User: An arginine juts from a loop of my target, amid a largely hydrophobic patch. The protein is the hydrogenase maturation factor HypA from Actinomycetes, and I have a helical minibinder of 81 residues for it.

Target: MHELSLCTSVAEIVTRHAAGRHVVAVHLQVGQLRHVVPETLTFCWEIATRQTPLAEATLDIDHVPVRIECRTCQAHHILDTPLLHCPTCAGHDLHLVTGQELHVTSIEVDDTPTPPDHPAAQPQE

Starting binder: MSELARKIIRIYLSDMEDEVEIIARFLRERGGSSREFIDLKRRLRSLKREFEENGDVDYEEVMELKRSFNRLVYEILRALQ

Predicted complex (target, then binder):
Amino acid sequence: MHELSLCTSVAEIVTRHAAGRHVVAVHLQVGQLRHVVPETLTFCWEIATRQTPLAEATLDIDHVPVRIECRTCQAHHILDTPLLHCPTCAGHDLHLVTGQELHVTSIEVDDTPTPPDHPAAQPQE
Amino acid sequence: MSELARKIIRIYLSDMEDEVEIIARFLRERGGSSREFIDLKRRLRSLKREFEENGDVDYEEVMELKRSFNRLVYEILRALQ
Repeated sequence: MHELSLCTSVAEIVTRHAAGRHVVAVHLQVGQLRHVVPETLTFCWEIATRQTPLAEATLDIDHVPVRIECRTCQAHHILDTPLLHCPTCAGHDLHLVTGQELHVTSIEVDDTPTPPDHPAAQPQE
Repeated sequence: MSELARKIIRIYLSDMEDEVEIIARFLRERGGSSREFIDLKRRLRSLKREFEENGDVDYEEVMELKRSFNRLVYEILRALQ
């Protein structure tokens, strides 16, 4: 995973999906397992969007907790630090349910301002 | 070593490789250097080799290295603001 490369890729994807609309915010899910320094994402986003239509769009980060499931006893645990054994039964058959996320979940756009009146449109195919 | 531990180790080794590239770019653009960065890169290369050769590596050592990379990134970014 690479924060600057991610932000560049997100900016490209968002620009295409916005289809010329003004983007107000981009929502990312970031799993707590990734241990990403929050300022790193904000800084990379500013670099990736500088001098583009996205320069004023905010990057809203949704932090997702680490959740594991023990397949032995079916317990679910929300963890600050990933454990390698089940806190309930001490088993090691663990499945990561959430906490590794790193993707765009949505974008917010606003209304396009009314364009100035103009006498000729020259649409291109 | 458990499957969960191996999955976490793979994620962190990949993340740290990307952080190396980011830090190196920032240092190059500013003409700066960092002895800590050189040391962290060496530790990362060593842990990657151990994991690739043995299929195993000290999980806590990988976790500590990831925390050290994160602290360095944070300090560099704050110094640039």

How do the two meet?

Advisor: That arginine, the target's R34, forms a salt bridge with binder D15. The binder's first helix also lies against target L33, P82, L84 and L94, and its third against target V37, T40 and F43. Every structure and effect on binding here is a model's prediction, presumably a reasonable guess, but never a measurement.

User: The first round is S2G/L4Q/D18E/R25E. Binder L4 rests on target L84 and L94, S2 grazes the target, and the other two make no steady contact.

Advisor: This is predicted to bind worse, with no reliable placement on the target. A polar glutamine may suit the leucine patch poorly, but the mutations can't be separated.

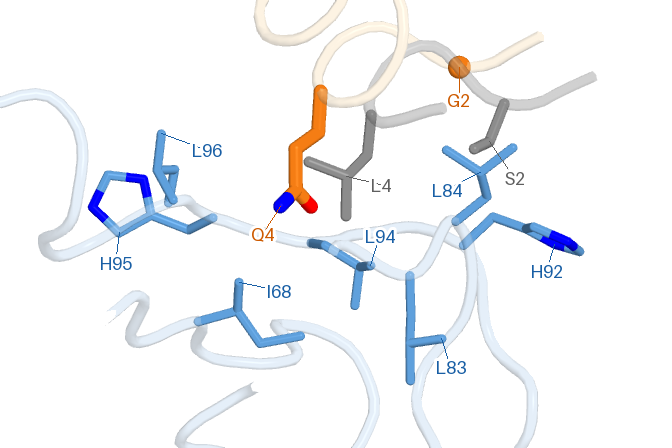
L4Q and S2G near target L84, H92 and L94, with old side chains gray, new ones orange and target residues blue. The close-ups each come from a single predicted structure, whose polar contacts are dashed; the description keeps to bonds found in a majority of the models.

User: What about L4V/D15I/I22F/Y59E? Binder L4 and Y59 touch target L84, D15 has its salt bridge, and I22 has no regular partner.

Advisor: It ranks lower, and the complex is again uncertain. Isoleucine cannot pair with target R34, which is one possible cause among several.

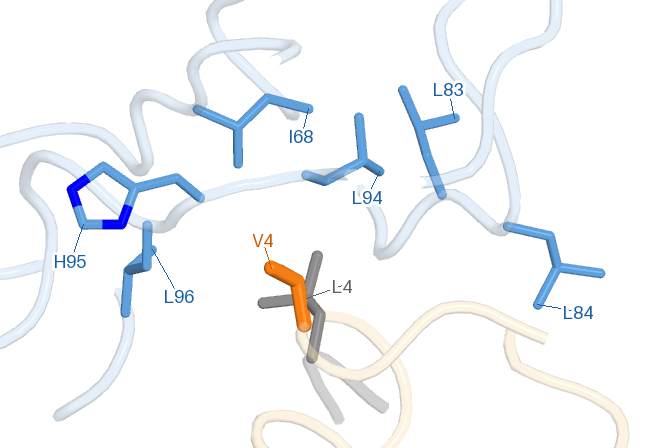
L4V beside target L84, L94 and L96.

User: Next is N70Y. The asparagine hydrogen-bonds to the backbone of target H35 and leans on target V37.

Advisor: The ranking is about the same, so the starting binder remains the working design. Tyrosine keeps that bond and lies against target H35, but the binder shifts, gaining contact with target L96 while F26 and V73 lose target F43 and T40. The changes may cancel.

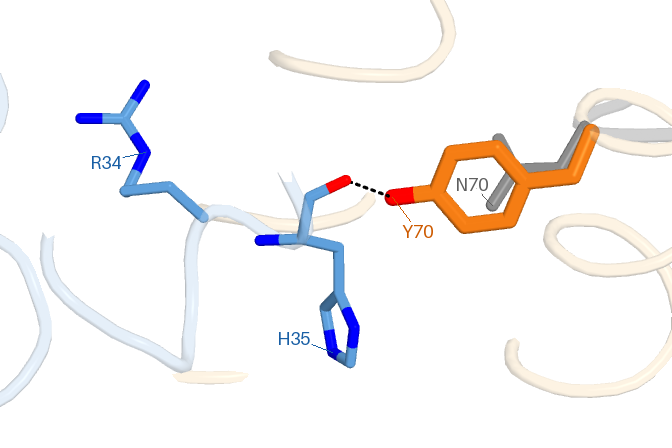
N70Y near target R34 and H35, with the old binder overlaid on the new pose.

User: And I22A? This first-helix isoleucine has no steady contact with the target.

Advisor: It is predicted to bind far better and becomes the working design. The binder resettles with A22 against target L4 and S5, while its D15 and E19 reach target H2, and E19 bonds to the backbone of target E3. Binder F26 leaves target F43, and N70 loses its bond to target H35. The smaller side chain probably lets the helix approach the target's N-terminus.

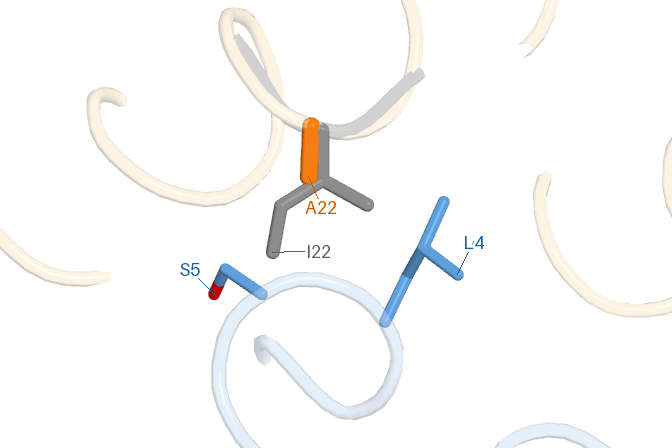
I22A facing target L4 and S5, with the old binder overlaid on the new pose.

User: What does F26V do? One turn along, the phenylalanine now only brushes target L4 and I47.

Advisor: That is computed to be unfavorable. Valine still skims target L4, and such faint contacts don't explain the drop.

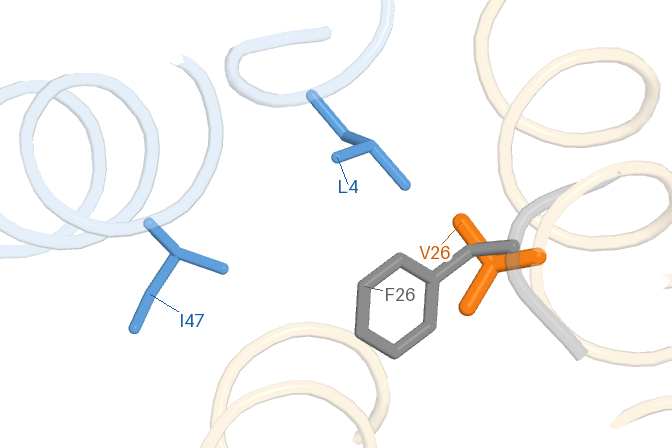
F26V near target L4 and I47.

User: Then S2A/K7R/E19Q/I23F. Binder E19 hydrogen-bonds to the backbone of target E3, L4 and S5, and to the S5 side chain. K7 and I23 hardly meet the target, and S2 has no steady contact.

Advisor: It ranks far lower, with no convincing pose. Those backbone NH groups begin a target helix, where a negative charge is usually welcome. Neutral glutamine may serve them less well, though it isn't the only change.

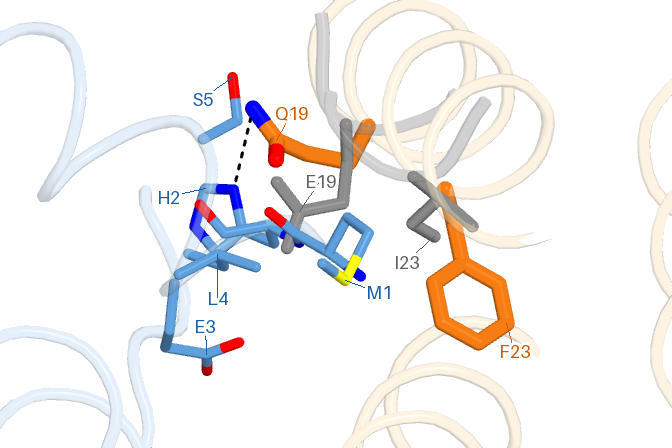
E19Q and I23F beside target M1 through S5.

User: How about Y12S/A22W/N70K/R78V? Binder Y12 bonds to target L33 and H35, A22 sits on target L4 and S5, N70 bonds to target E3 and T40, and R78 rests on target F43.

Advisor: Predicted binding is much worse, and the binder finds no dependable position. Tryptophan seems too large for the space alanine occupies, but any of these mutations could contribute.

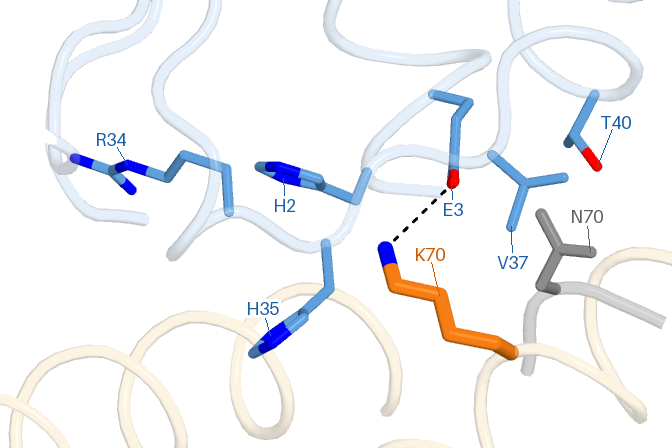
N70K among target E3, H35, V37 and T40.

User: Now D15N, at the aspartate that pairs with target R34 and touches target H2.

Advisor: This is computed to be strongly unfavorable. Asparagine only grazes target L33 and R34. The binder shifts, and despite some new contacts, its I11 leaves target R34 and its Y12 and E19 lose their backbone bonds to target L33 and E3. The two side chains have nearly the same shape, so the charge probably holds this region in place.

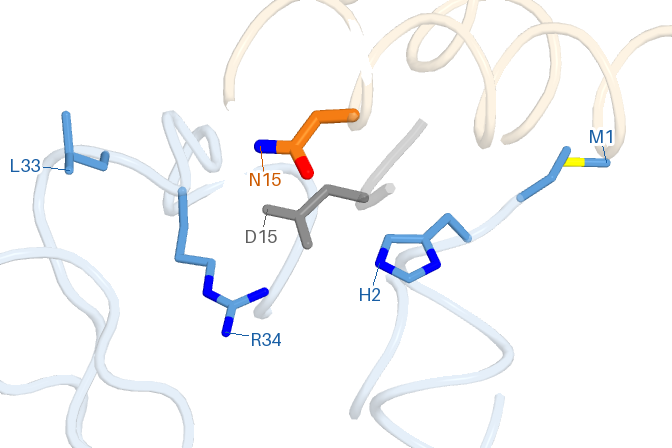
D15N near target H2, L33 and R34.

User: E19D comes next. The glutamate lies on target H2 and L4 and bonds to the backbone from target E3 to S5.

Advisor: It is predicted to bind far worse. Aspartate touches target H2 and bonds to its backbone instead. Binder A22, K66 and N70 also lose contact with target S5, M1 and E3, respectively. With the charge intact, the likely problem is a side chain one carbon too short.

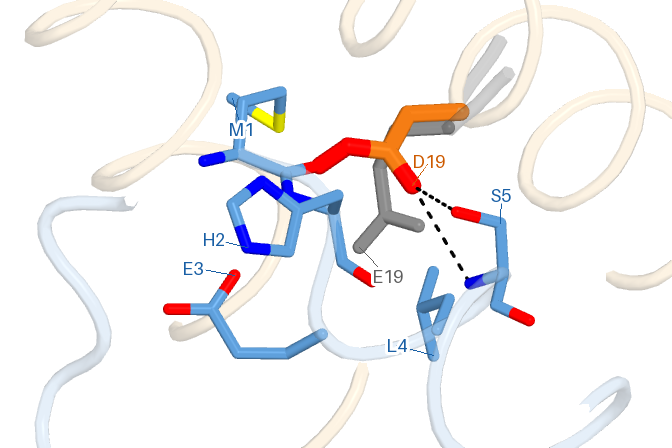
E19D beside target M1 through S5.

User: And K7P, where the lysine just brushes target Q100?

Advisor: That ranks lower. Proline has no steady contact. The binder's tip gains contact with target I68, L83 and L84, while its N70 loses target E3 and T40. Proline lacks the backbone NH that a helix needs, so it may distort the first helix.

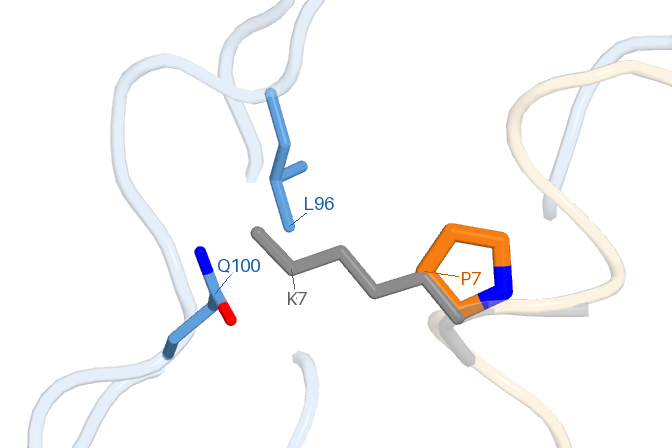
K7P near target L96 and Q100.

User: What about E19M, again replacing the glutamate bonded to the start of the target's helix?

Advisor: The computed effect is highly unfavorable. Methionine scarcely reaches target H2, and the binder moves, with A22 sliding from target L4 and S5 to M1. Methionine has the length but no carboxylate, suggesting that this position needs both.

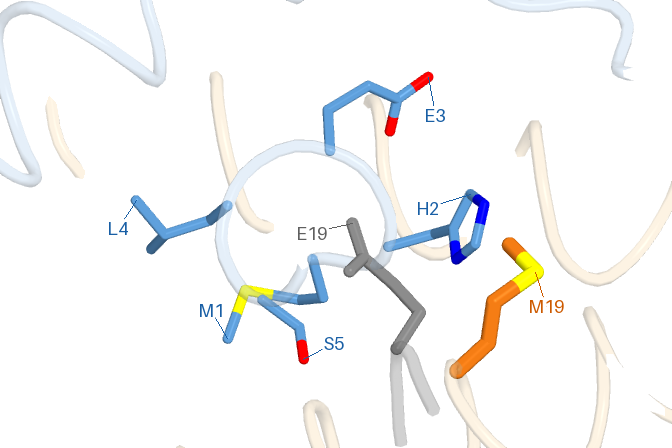
E19M beside target M1 through S5.

User: Next, Y12N. The tyrosine lies on target L33 and H35, bonding to the backbone of the first and also to the second.

Advisor: Predicted binding is essentially unchanged, and the working design stays. Asparagine retains the bond to target L33, while binder Y59 picks up one to target H35. The ring appears dispensable.

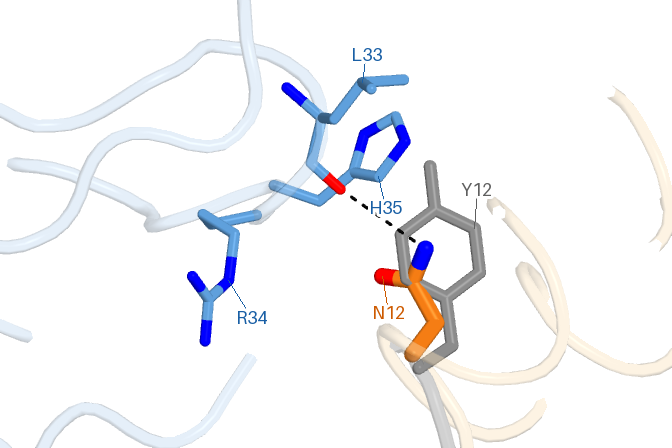
Y12N beside target L33, R34 and H35.

User: And I11D? The isoleucine rests against target R34 and Q100.

Advisor: It ranks much lower, with no trustworthy pose. An acid near an arginine might look attractive, but it removes hydrophobic packing and puts a like charge one turn from binder D15. Either could be responsible.

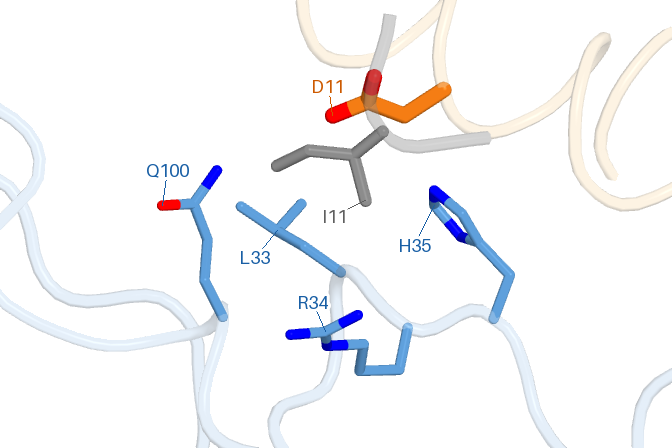
I11D near target R34 and Q100.

User: Now N70R. This third-helix asparagine bonds to target E3 and T40 and touches target V37.

Advisor: It is predicted to bind better and is carried into the working design. Arginine forms a salt bridge with target E3, bonds to the backbone of target H35, and lies along target M1, V37 and T40. Binder L77 also gains target L4. Length and positive charge together probably let it span the target's N-terminus and the neighboring loop.

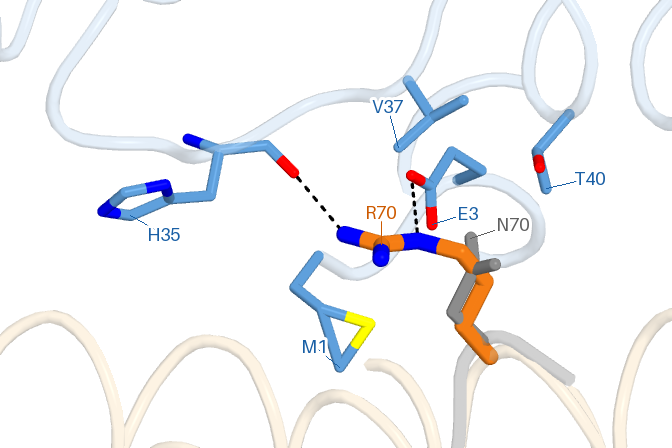
N70R among target M1, E3, H35, V37 and T40.

User: How does Y12H fare? The tyrosine still packs against and bonds to target L33 and H35.

Advisor: It ranks about level and isn't kept. Histidine touches target H35 without the hydrogen bonds, and binder K66 loses that same histidine. Evidently the tyrosine's bonds add little to the prediction.

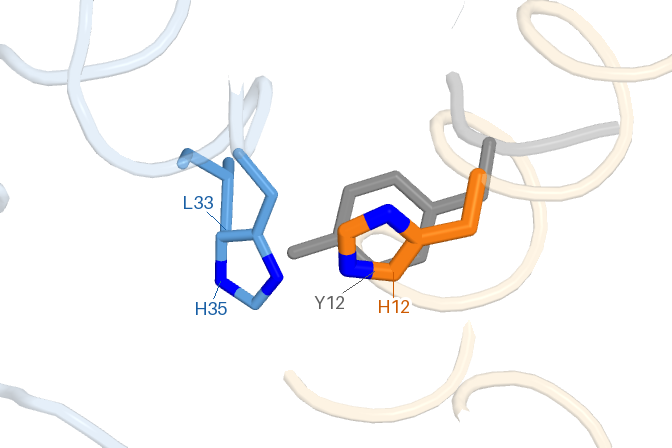
Y12H beside target L33 and H35.

User: Then L4I/E19R/K66E/L77S. Binder L4 touches target L94, E19 holds the helix backbone, K66 lies on target M1 and H35, and L77 nestles among target L4, F43, C44 and I47.

Advisor: This is predicted to bind far worse, and no clear complex emerges. Reversing the charge at 19 and putting serine into a hydrophobic patch are both plausible causes, though neither is isolated here.

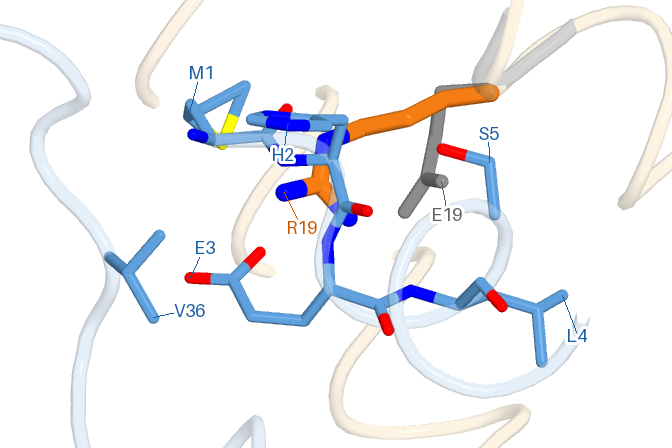
E19R near target M1 through S5, with the variant overlaid on the earlier design's pose.

User: What about I11L/Y12H/M16I/K66M? Binder I11 rests on target R34, Y12 on target L33 and H35, and K66 on target M1 and H35. M16 has no steady partner.

Advisor: The combination is computed to be favorable and becomes the working design. Binder L11 and M66 keep their predecessors' partners, H12 only brushes its own, and I16 grazes target M1. Binder E19 loses its side-chain bond to target S5, and R78 leaves target F43. Uncharged methionine may suit target M1 better than lysine does, but the contacts don't reveal the source of the gain. Y12H alone is neutral, and the others aren't tried singly.

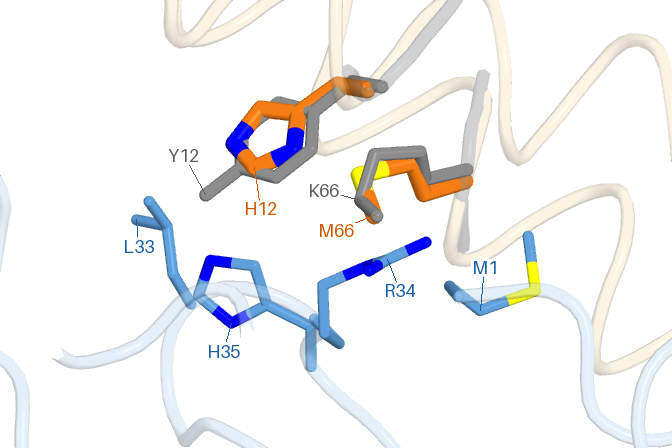
K66M and Y12H near target M1, L33, R34 and H35.

User: And I8V? The isoleucine sits against target L33 and P82.

Advisor: The ranking hardly moves, so isoleucine stays. Valine keeps target L33 and gives up P82, which suggests that the second contact matters little.

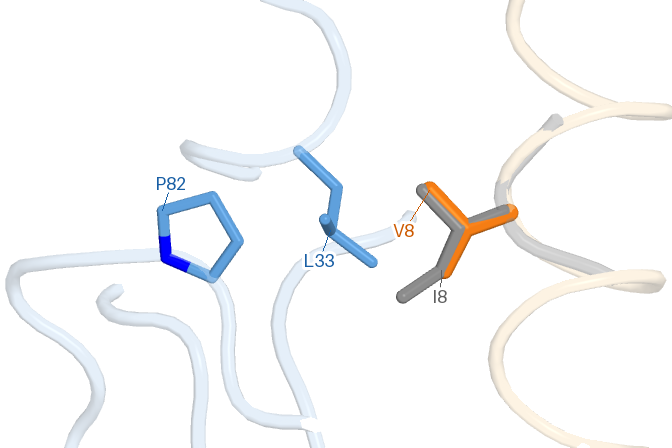
I8V beside target L33 and P82.

User: What does K7R do, at the lysine that skims target Q100?

Advisor: Its computed effect is neutral, and lysine stays. Arginine makes no steady contact. Unlike proline, it fits a helix well, which may be all this position asks.

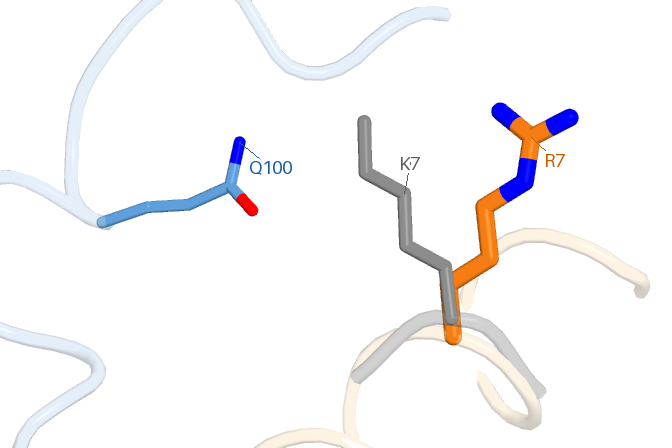
K7R near target Q100.

User: Which design comes out best overall?

Advisor: The one carrying I11L/Y12H/M16I/A22's replacement of I22 aside, the full set is I11L/Y12H/M16I/I22A/K66M/N70R. It is predicted to bind far better than the start, with a confidently modelled interface.

Final binder: MSELARKIIRLHLSDIEDEVEAIARFLRERGGSSREFIDLKRRLRSLKREFEENGDVDYEEVMELMRSFRRLVYEILRALQ

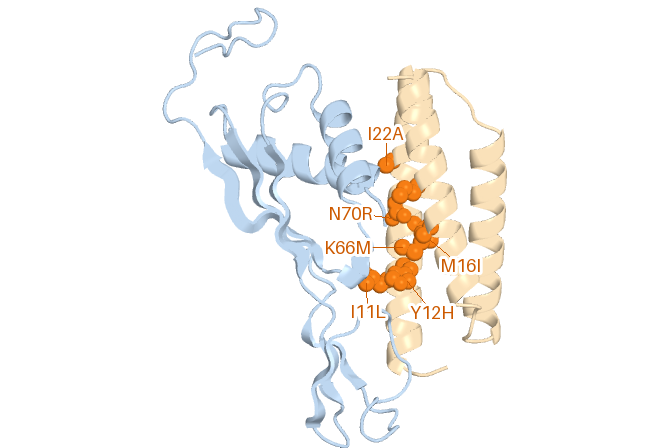
The final complex, with the target pale blue, the binder pale orange and side chains that differ from the start as orange spheres.

User: So what does this target want from a binder?

Advisor: The predictions favor a close fit to its N-terminus and the loop around its R34. On the binder's first helix, that means glutamate at 19 to cap the backbone of target E3 through S5, a small residue at 22 against target L4 and S5, aspartate at 15 for the salt bridge, and a hydrophobic residue at 11 alongside target R34. On the third helix, they favor arginine at 70, linking target E3 and H35.

Binder M66 on target M1 and H35, L77 against target L4, F43, C44 and I47, and L4 on target L94 add hydrophobic packing, though none is tested alone. Binder positions 8 and 12 tolerate the smaller residues tried.

The predictions argue against shortening the glutamate at 19 or making it hydrophobic, neutralizing 15, placing an acid at 11, crowding 22, trimming F26 to valine, or putting proline into the first helix.